The target is the bacterial flagellar protein FliJ.

Target sequence: MARFRFPLQAVLDLREREEQEQQRAVAEVESERRELERRLAEFQRAISGCKAHLRQTLGPGHGAVNTGAARLQMNASIHMQAQAQAVVLQLAGVHRRLERARAGLREASRRRKAIELLRDRREAAWRDALQRREASELDEMAVMRAGRDADGSLKT

Starting binder sequence: MIETVKYYIRLSFRYFKNMLTDDDDDLDNLWVLFQVKNFVEFVKKKFKEEYNEEIKELLKKELKKIREKIKKKGLSEKTEKLLAEIEKAID

A model of the two together, with the target as the first chain:
């Protein structure tokens, strides 16, 4: 039974492994991005909660300026804002890493696809050659049978 | 480097804009604007070498978005003064 053998299969296998490695790299950075975005959303909700609590404590507008609880809540909100800004800075760094990782994946995918196209072309050529060989073998068998019939029995 | 600073600025202003709600009163708006002012001062110090006309234009563009969102609810005299202070701080 004839089988197609691709001389560059080891190269294709290597390119597939390299692509998988880049896929994992992208996934790791995407996971970091999602976690930082979750933390930022938590800070946003906490800050909004502080604003709502201050509004209830002070009443509509800017009222009671002498409450120690209001001052403490405002200070806590400022500290949470600084923490949120630190997360935003981390996200800026992660964004750059993600762009680099995605570029690496695109390149690895391009390299793998180039070898796959070569494999496809070689497999098609091999298949065409096999079909031509099988057709030739059937013609040879038909000629041998016709010659044998003519030699073995001149009977008509 | 400068593209990372730009991304940091855009993301930070998206965060500031999200802290503004339709229920905010003048004190809420002023609190957010103080945080924007502090942010501008931080960017100027932290990224002194990258701080050029391109960065200034980006900051002014993002500040304009904040101004328009607050303007929908009416700008107080204090809010207008603080916005002007922030614009001056950018330069």
């Amino acid at each position: 039974m004839a089988r197609f053998r691709f001389p560059l299969q080891a190269v294709l296998d290597l390119r597939e492994r390299e692509e998988q490695e880049q896929q994992r790299a992208v996934a790791e950075v995407e996971s970091e991005r999602r976690e930082l975005e979750r933390r930022l959303a938590e800070f946003q909700r906490a800050i909004s909660g502080c604003k709502a609590h201050l509004r209830q404590t002070l009443g509509p507008g800017h009222g009671a300026v002498n409450t120690g609880a209001a001052r403490l809540q405002m200070n806590a909100s400022i500290h949470m804002q600084a923490q949120a800004q630190a997360v935003v800075l981390q996200l800026a760094g992660v964004h750059r890493r993600l762009e680099r990782a995605r570029a690496g994946l695109r390149e690895a995918s391009r390299r793998r696809k180039a070898i796959e196209l070569l494999r496809d072309r070689r497999e098609a050529a091999w298949r065409d050659a096999l079909q031509r060989r099988e057709a030739s073998e059937l013609d040879e068998m038909a000629v041998m049978r016709a010659g044998r019939d003519a030699d073995g029995s001149l009977k008509t | 480097m400068i593209e990372t600073v730009k991304y940091y600025i855009r993301l930070s202003f998206r965060y500031f804009k999200n802290m503004l709600t339709d229920d905010d009163d003048d004190l809420d708006n002023l609190w957010v604007l103080f945080q924007v002012k502090n942010f501008v001062e931080f960017v100027k110090k932290k990224f002194k070498e990258e701080y050029n006309e391109e960065i200034k234009e980006l900051l002014k563009k993002e500040l304009k978005k904040i101004r328009e969102k607050i303007k929908k609810k009416g700008l107080s005299e204090k809010t207008e003064k603080l916005l002007a202070e922030i614009e001056k701080a950018i330069d």

All structures and binding effects described here are predicted by computation, and none has been measured in a laboratory.

The first step changes binder Leu11 to Met and Ser12 to Glu, both in helix 1. Leu11 rests against the target's Val88 and Leu91, while Ser12 only grazes Val88. In the presence of these mutations, predicted binding appears diminished relative to the starting design, which remains the baseline. The variant has no reliably placed complex, so its contacts cannot be read. A more flexible side chain at 11 or a charge beside a hydrophobic patch could be responsible, but the pair does not separate them.

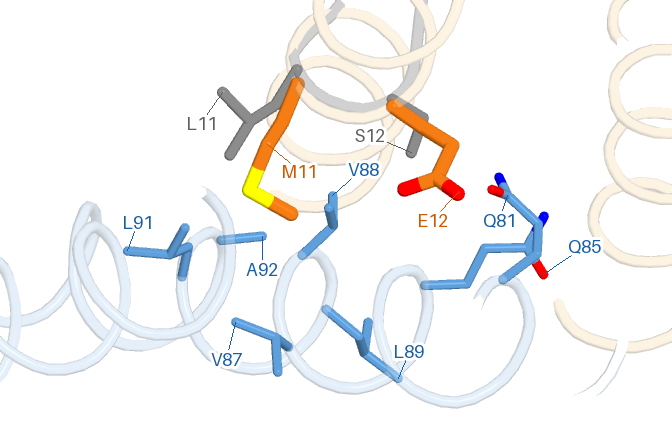
Leu11 to Met and Ser12 to Glu, laid onto the earlier pose near target Val88 and Leu91, with old side chains gray, new ones orange and target residues blue. The close-ups each come from a single predicted structure, whose polar contacts are dashed; a bond that most other predictions lack is treated as absent in the text.

The next step changes binder Thr4 to Lys, near the start of helix 1, where the threonine touches target Ala92. Against the baseline, the Lys4 variant is predicted to bind more weakly, and it is set aside. Again the model finds no convincing docked arrangement. A long, charged side chain may be a poor substitute for a compact one against alanine, and the target's positive Arg96 is also nearby.

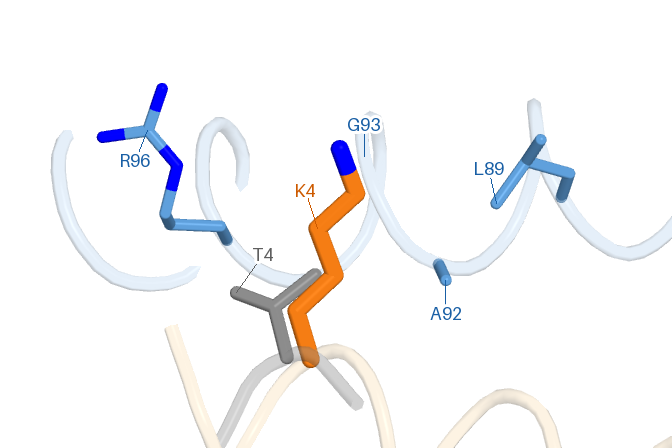
Thr4 to Lys, with target Ala92, Gly93 and Arg96.

In helix 2 of the binder, Trp31 lies against target Ile47 and Ile78, and this step changes Trp31 to Phe. The binder bearing Phe31 is predicted to stick about as well as the baseline, so tryptophan stays. The smaller ring still reaches Ile47 and now meets Lys51 and Ser77 in place of Ile78. This surface seems to accept either aromatic side chain.

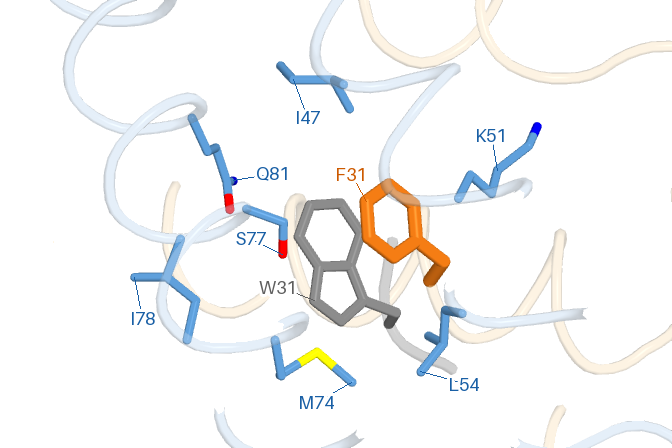
Trp31 to Phe, with target Ile47, Lys51, Ser77 and Ile78.

Back in helix 1, binder Tyr7 contacts target Ala92 and His95. When Tyr7 to Asp is introduced, predicted binding improves greatly, and the variant becomes the baseline. The aspartate's own surroundings do not explain this, since it sits near the like charge of target Glu99. The gains lie further along the helix: binder Leu11 now touches Ala92, Arg14 forms a salt bridge with target Glu37, and Asn18 makes a hydrogen bond involving the backbone with target Gln44. Removing a bulky ring may let the whole helix settle more favorably.

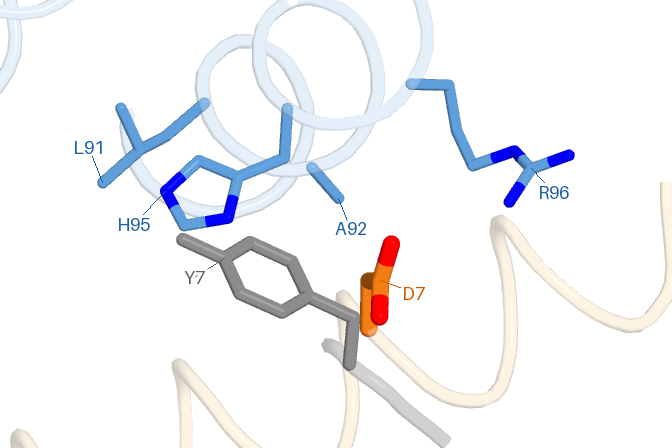
Tyr7 to Asp, with target Ala92, His95 and Arg96.

The following step combines binder Leu11 to Ala with Arg14 to His. In the new baseline, Leu11 lies against target Leu91 and Ala92, and Arg14 pairs with Glu37. For this variant, we would expect binding to be far weaker than the baseline's, and neither mutation is kept. No dependable complex emerges. Alanine offers much less hydrophobic surface than leucine, and histidine is shorter than arginine and mostly uncharged, so either loss could contribute.

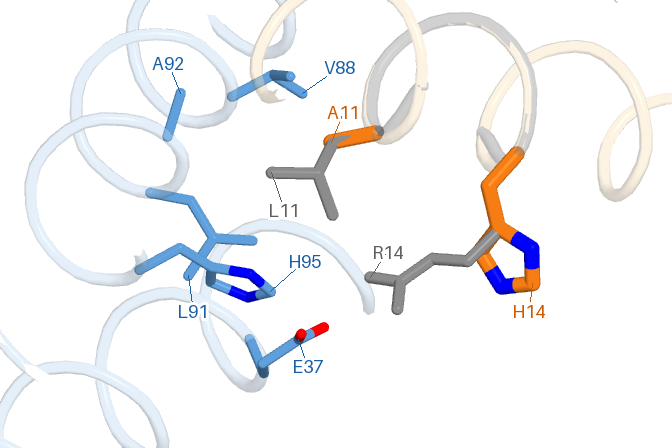
Leu11 to Ala and Arg14 to His, laid onto the earlier pose near target Glu37, Leu91 and Ala92.

Binder Ser12, which makes only glancing contact with target Val88, is now mutated alone, Ser12 to Trp. With tryptophan present, predicted binding appears severely diminished, and serine is retained. The model cannot place this binder with confidence. The likely reason is crowding against the target helix that carries Gln85 and Val88. A residue that makes little contact may still have very little room to grow.

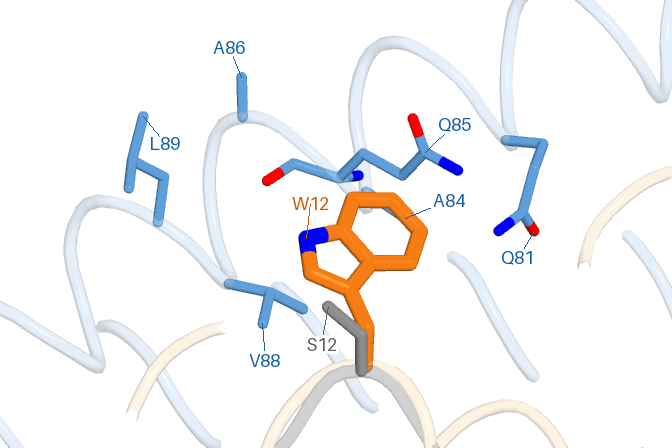
Ser12 to Trp, laid onto the earlier pose near target Gln85, Val88 and Leu89.

The next mutation is binder Thr4 to Asp, again at the position that touches target Ala92. Compared with the baseline, the computed binding is weaker, so Thr4 stays. Asp4 does form a salt bridge with target Arg96, and binder Asp24 gains one with Arg55. However, the links from binder Arg14 to Glu37, Asn18 to Gln44 and Asp24 to Lys51 all disappear. An attractive pair at one end of the helix may shift the binder at the expense of contacts elsewhere. Since lysine also fares worse here, a small, uncharged residue seems the better match.

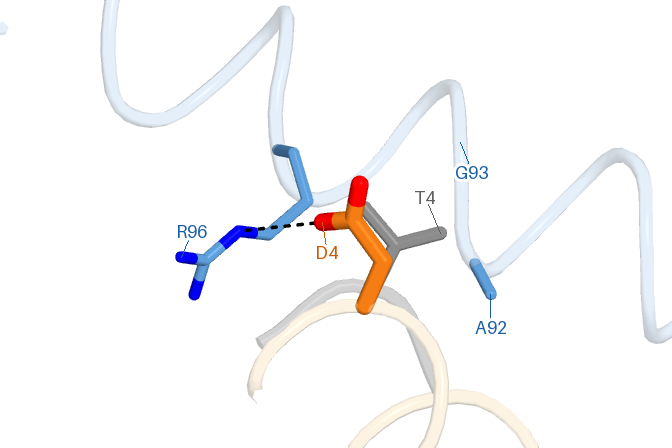
Thr4 to Asp, with target Ala92, Gly93 and Arg96.

Toward the far end of helix 1, binder Met19 leans on target Ile47, and this step changes Met19 to Leu. The binder bearing Leu19 is predicted to stick better than the baseline and takes its place, with Asp7 carried along. Leucine keeps the Ile47 contact, adds packing against Gln44 and shows a hydrogen bond from its backbone to Lys51. Its branched, less flexible side chain probably fits this surface more snugly while remaining well suited to a helix.

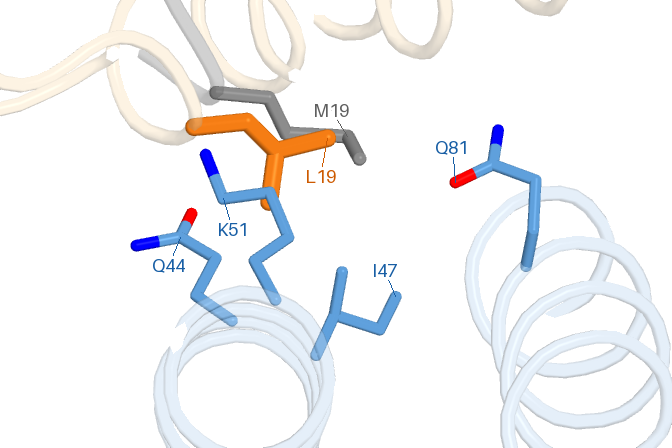
Met19 to Leu, with target Gln44, Ile47 and Lys51.

Binder Phe16, also in helix 1, just brushes target Gln81 and Gln85. When Phe16 to Trp is introduced, predicted binding holds steady, and the baseline is unchanged. The larger ring settles against Gln85, while binder Phe39 loses its contact with that same residue. Binder Trp31 also picks up Gln81, and Asp24 pairs with Arg55. These rearrangements bring no evident net benefit, which suggests a position at the rim of the interface with space to spare.

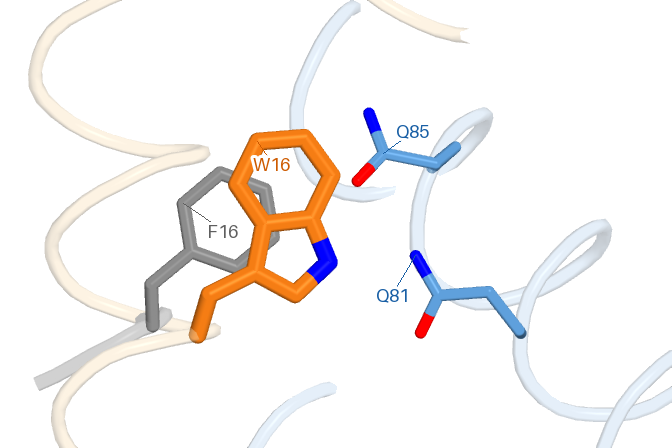
Phe16 to Trp, with target Gln81 and Gln85.

The next step changes binder Arg14 to Gln, at the site of the salt bridge with target Glu37. For the Gln14 variant, we would expect weaker binding than the baseline's, and arginine is kept. Glutamine finds no lasting partner on the target, and the contact between binder Phe39 and Gln85 also lapses. Glutamine is polar but lacks arginine's charge and reach, so this single mutation supports a real contribution from the salt bridge in the model. Its loss may also account for part of the earlier decline with His14.

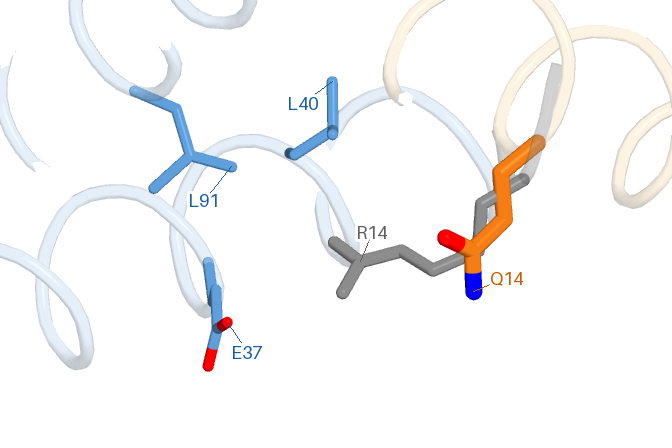
Arg14 to Gln, with target Glu37, Leu40 and Leu91.

Binder Leu11 to Thr and Ser12 to His are then made together. In the current baseline, Leu11 nestles against target Leu91, Ala92 and His95, and Ser12 forms a hydrogen bond with Gln85. In the presence of both mutations, predicted binding appears sharply diminished, and the pair is discarded. The variant's position on the target is too uncertain to interpret. Threonine is shorter and more polar than leucine, and histidine adds a ring where tryptophan was poorly tolerated. Both are plausible liabilities, although their shares are unknown.

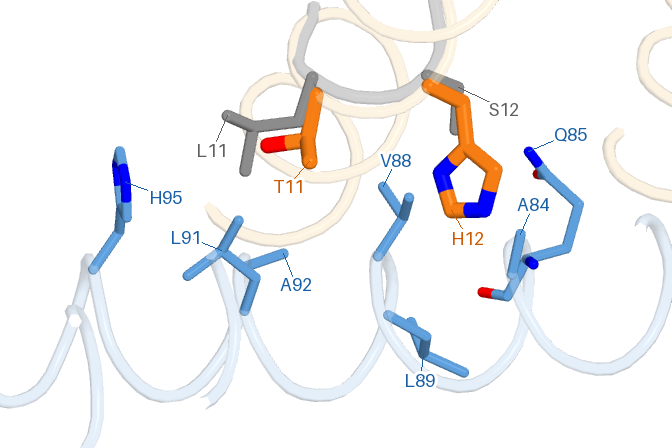
Leu11 to Thr and Ser12 to His, laid onto the earlier pose near target Gln85, Val88, Leu91 and Ala92.

In the loop between binder helices 1 and 2, Asp25 lies against target Arg55. Asp25 to Glu, set against the baseline, gives roughly equivalent predicted binding and is not adopted. The glutamate only skims Arg55, and binder Phe39 again leaves Gln85. The negative charge is preserved, and the exact length of this loop side chain seems to matter little.

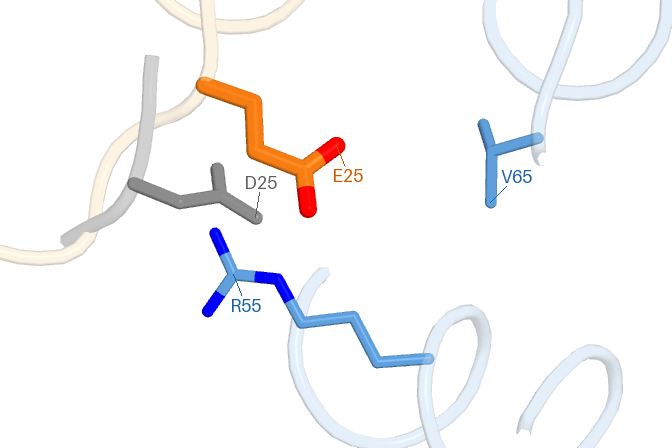
Asp25 to Glu, with target Arg55 and Val65.

Binder Tyr8, in helix 1, covers target Val88 and Leu89 and forms a hydrogen bond with Gln85. This step changes Tyr8 to Met. The binder bearing Met8 is predicted to stick far worse than the baseline, so tyrosine remains. Methionine touches Leu89 and Ala92 but gives up both Val88 and the hydrogen bond. Elsewhere, binder Asp7 loses Ala92 and Leu19 loses Gln44, though Asp24 gains a salt bridge with Arg55. Hydrophobicity alone is evidently insufficient, and tyrosine's broad ring and polar tip probably help hold the helix in register.

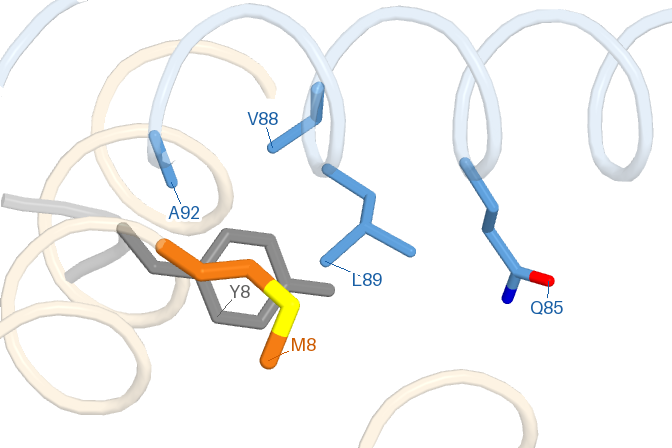
Tyr8 to Met, with target Gln85, Val88, Leu89 and Ala92.

Binder Asn52 lies in a loop and has no persistent contact with the target. When Asn52 to Ser is introduced, computed binding stays about level, and the baseline stands. Serine makes no lasting contact either, as is reasonable for an exchange of small polar residues away from the interface.

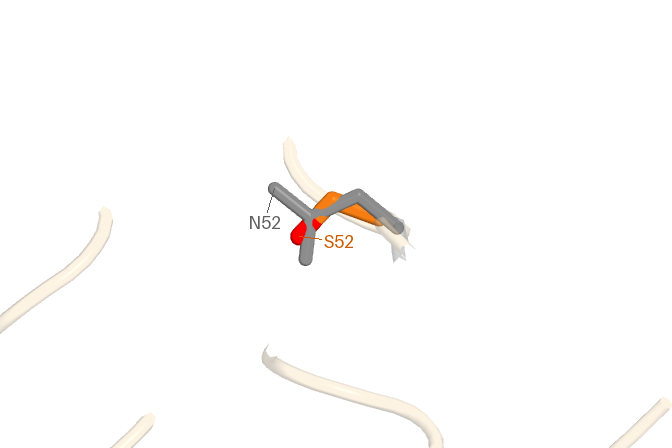
Asn52 to Ser, with no target residue close enough to be drawn.

Another step returns to the binder ring that lightly touches target Gln81 and Gln85, changing Phe16 to His. For this variant, we would expect binding on par with the baseline's, and Phe16 is left in place. His16 forms a hydrogen bond with Gln81, but binder Tyr8 loses its hydrogen bond with Gln85, and Phe39 loses its contact there. Together with the tryptophan result, this suggests that position 16 accepts rings of differing size and polarity.

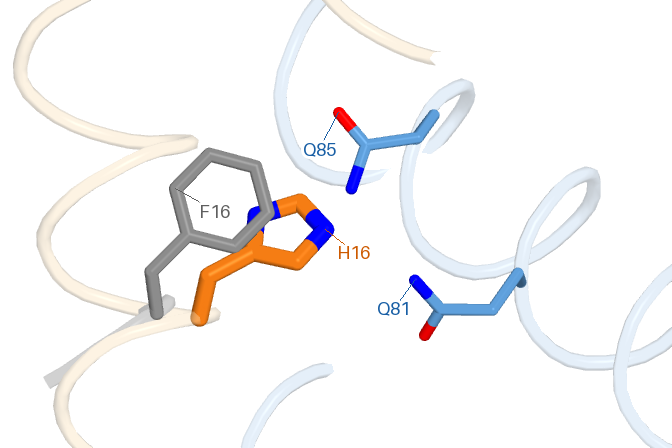
Phe16 to His, with target Gln81 and Gln85.

The next step pairs binder Tyr15 to Phe, in helix 1, with Asp23 to Glu, in the following loop. Tyr15 sits against target Leu40, Gln44 and Ala84 and forms a hydrogen bond with Gln81, while Asp23 makes a salt bridge with Arg55. In the presence of these mutations, predicted binding appears enhanced, and both enter the baseline. Phe15 keeps the earlier packing, extends it to Phe43 and Ile47, and now lies against Gln81 without the hydrogen bond. Glu23 has only a faint contact with Arg55. Dropping the hydroxyl may let the ring sit deeper in a largely hydrophobic groove, but neither mutation is tested alone, so the credit belongs to the pair.

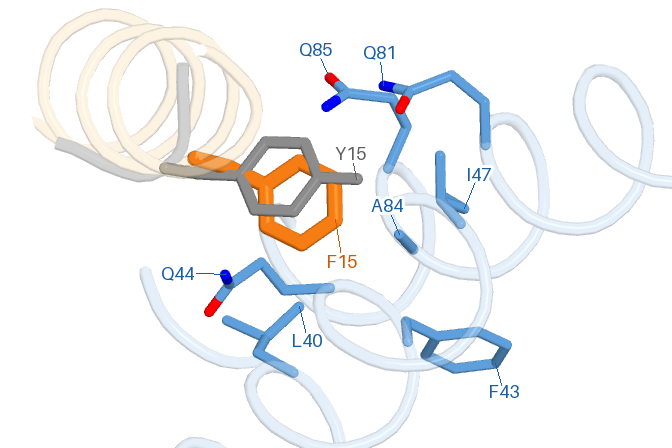
Tyr15 to Phe, with target Leu40, Phe43, Gln44, Ile47, Gln81 and Ala84.

The best design overall therefore carries Tyr7 to Asp, Tyr15 to Phe, Met19 to Leu and Asp23 to Glu. It is predicted to bind far better than the starting design, and its interface is modelled with confidence. In this complex, binder Asp7 touches target Ala92 and forms a salt bridge with Arg96.

Final binder sequence: MIETVKDYIRLSFRFFKNLLTDEDDDLDNLWVLFQVKNFVEFVKKKFKEEYNEEIKELLKKELKKIREKIKKKGLSEKTEKLLAEIEKAID

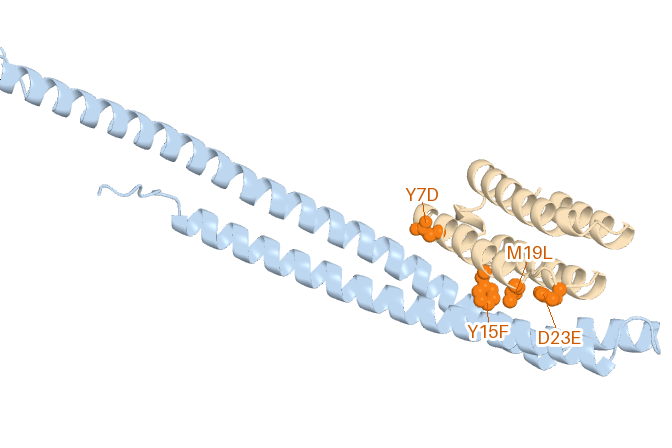
The whole final complex, with the target pale blue, the binder pale orange and the side chains that differ from the start shown as orange spheres.

Against FliJ, the predictions favor a binder whose first helix lays well-fitted, largely hydrophobic side chains along the target's helices. These are tyrosine at binder position 8 for Val88, Leu89 and Gln85, leucine at 11 for Leu91 and Ala92, phenylalanine at 15 for the groove around Leu40, Phe43 and Ala84, and leucine at 19 for Gln44 and Ile47. The evidence for positions 11 and 15 comes from contacts and paired mutations only. Around this core, the models favor arginine at 14 to reach Glu37, and small residues at 4, 7 and 12, namely threonine, aspartate and serine. An aromatic ring at 31 covers Ile47, and binder Asp24 and Asp28 complement target Lys51 and Arg55, although these aspartates are never varied. Positions 16, 25 and 52 tolerate the substitutions tried.

The predictions disfavor a charge at binder position 4, a bulky ring at 7 or 12, loss of the tyrosine at 8 and loss of the positive charge at 14. They also suggest that a new salt bridge or hydrogen bond is worth having only if the rest of the helix stays well seated.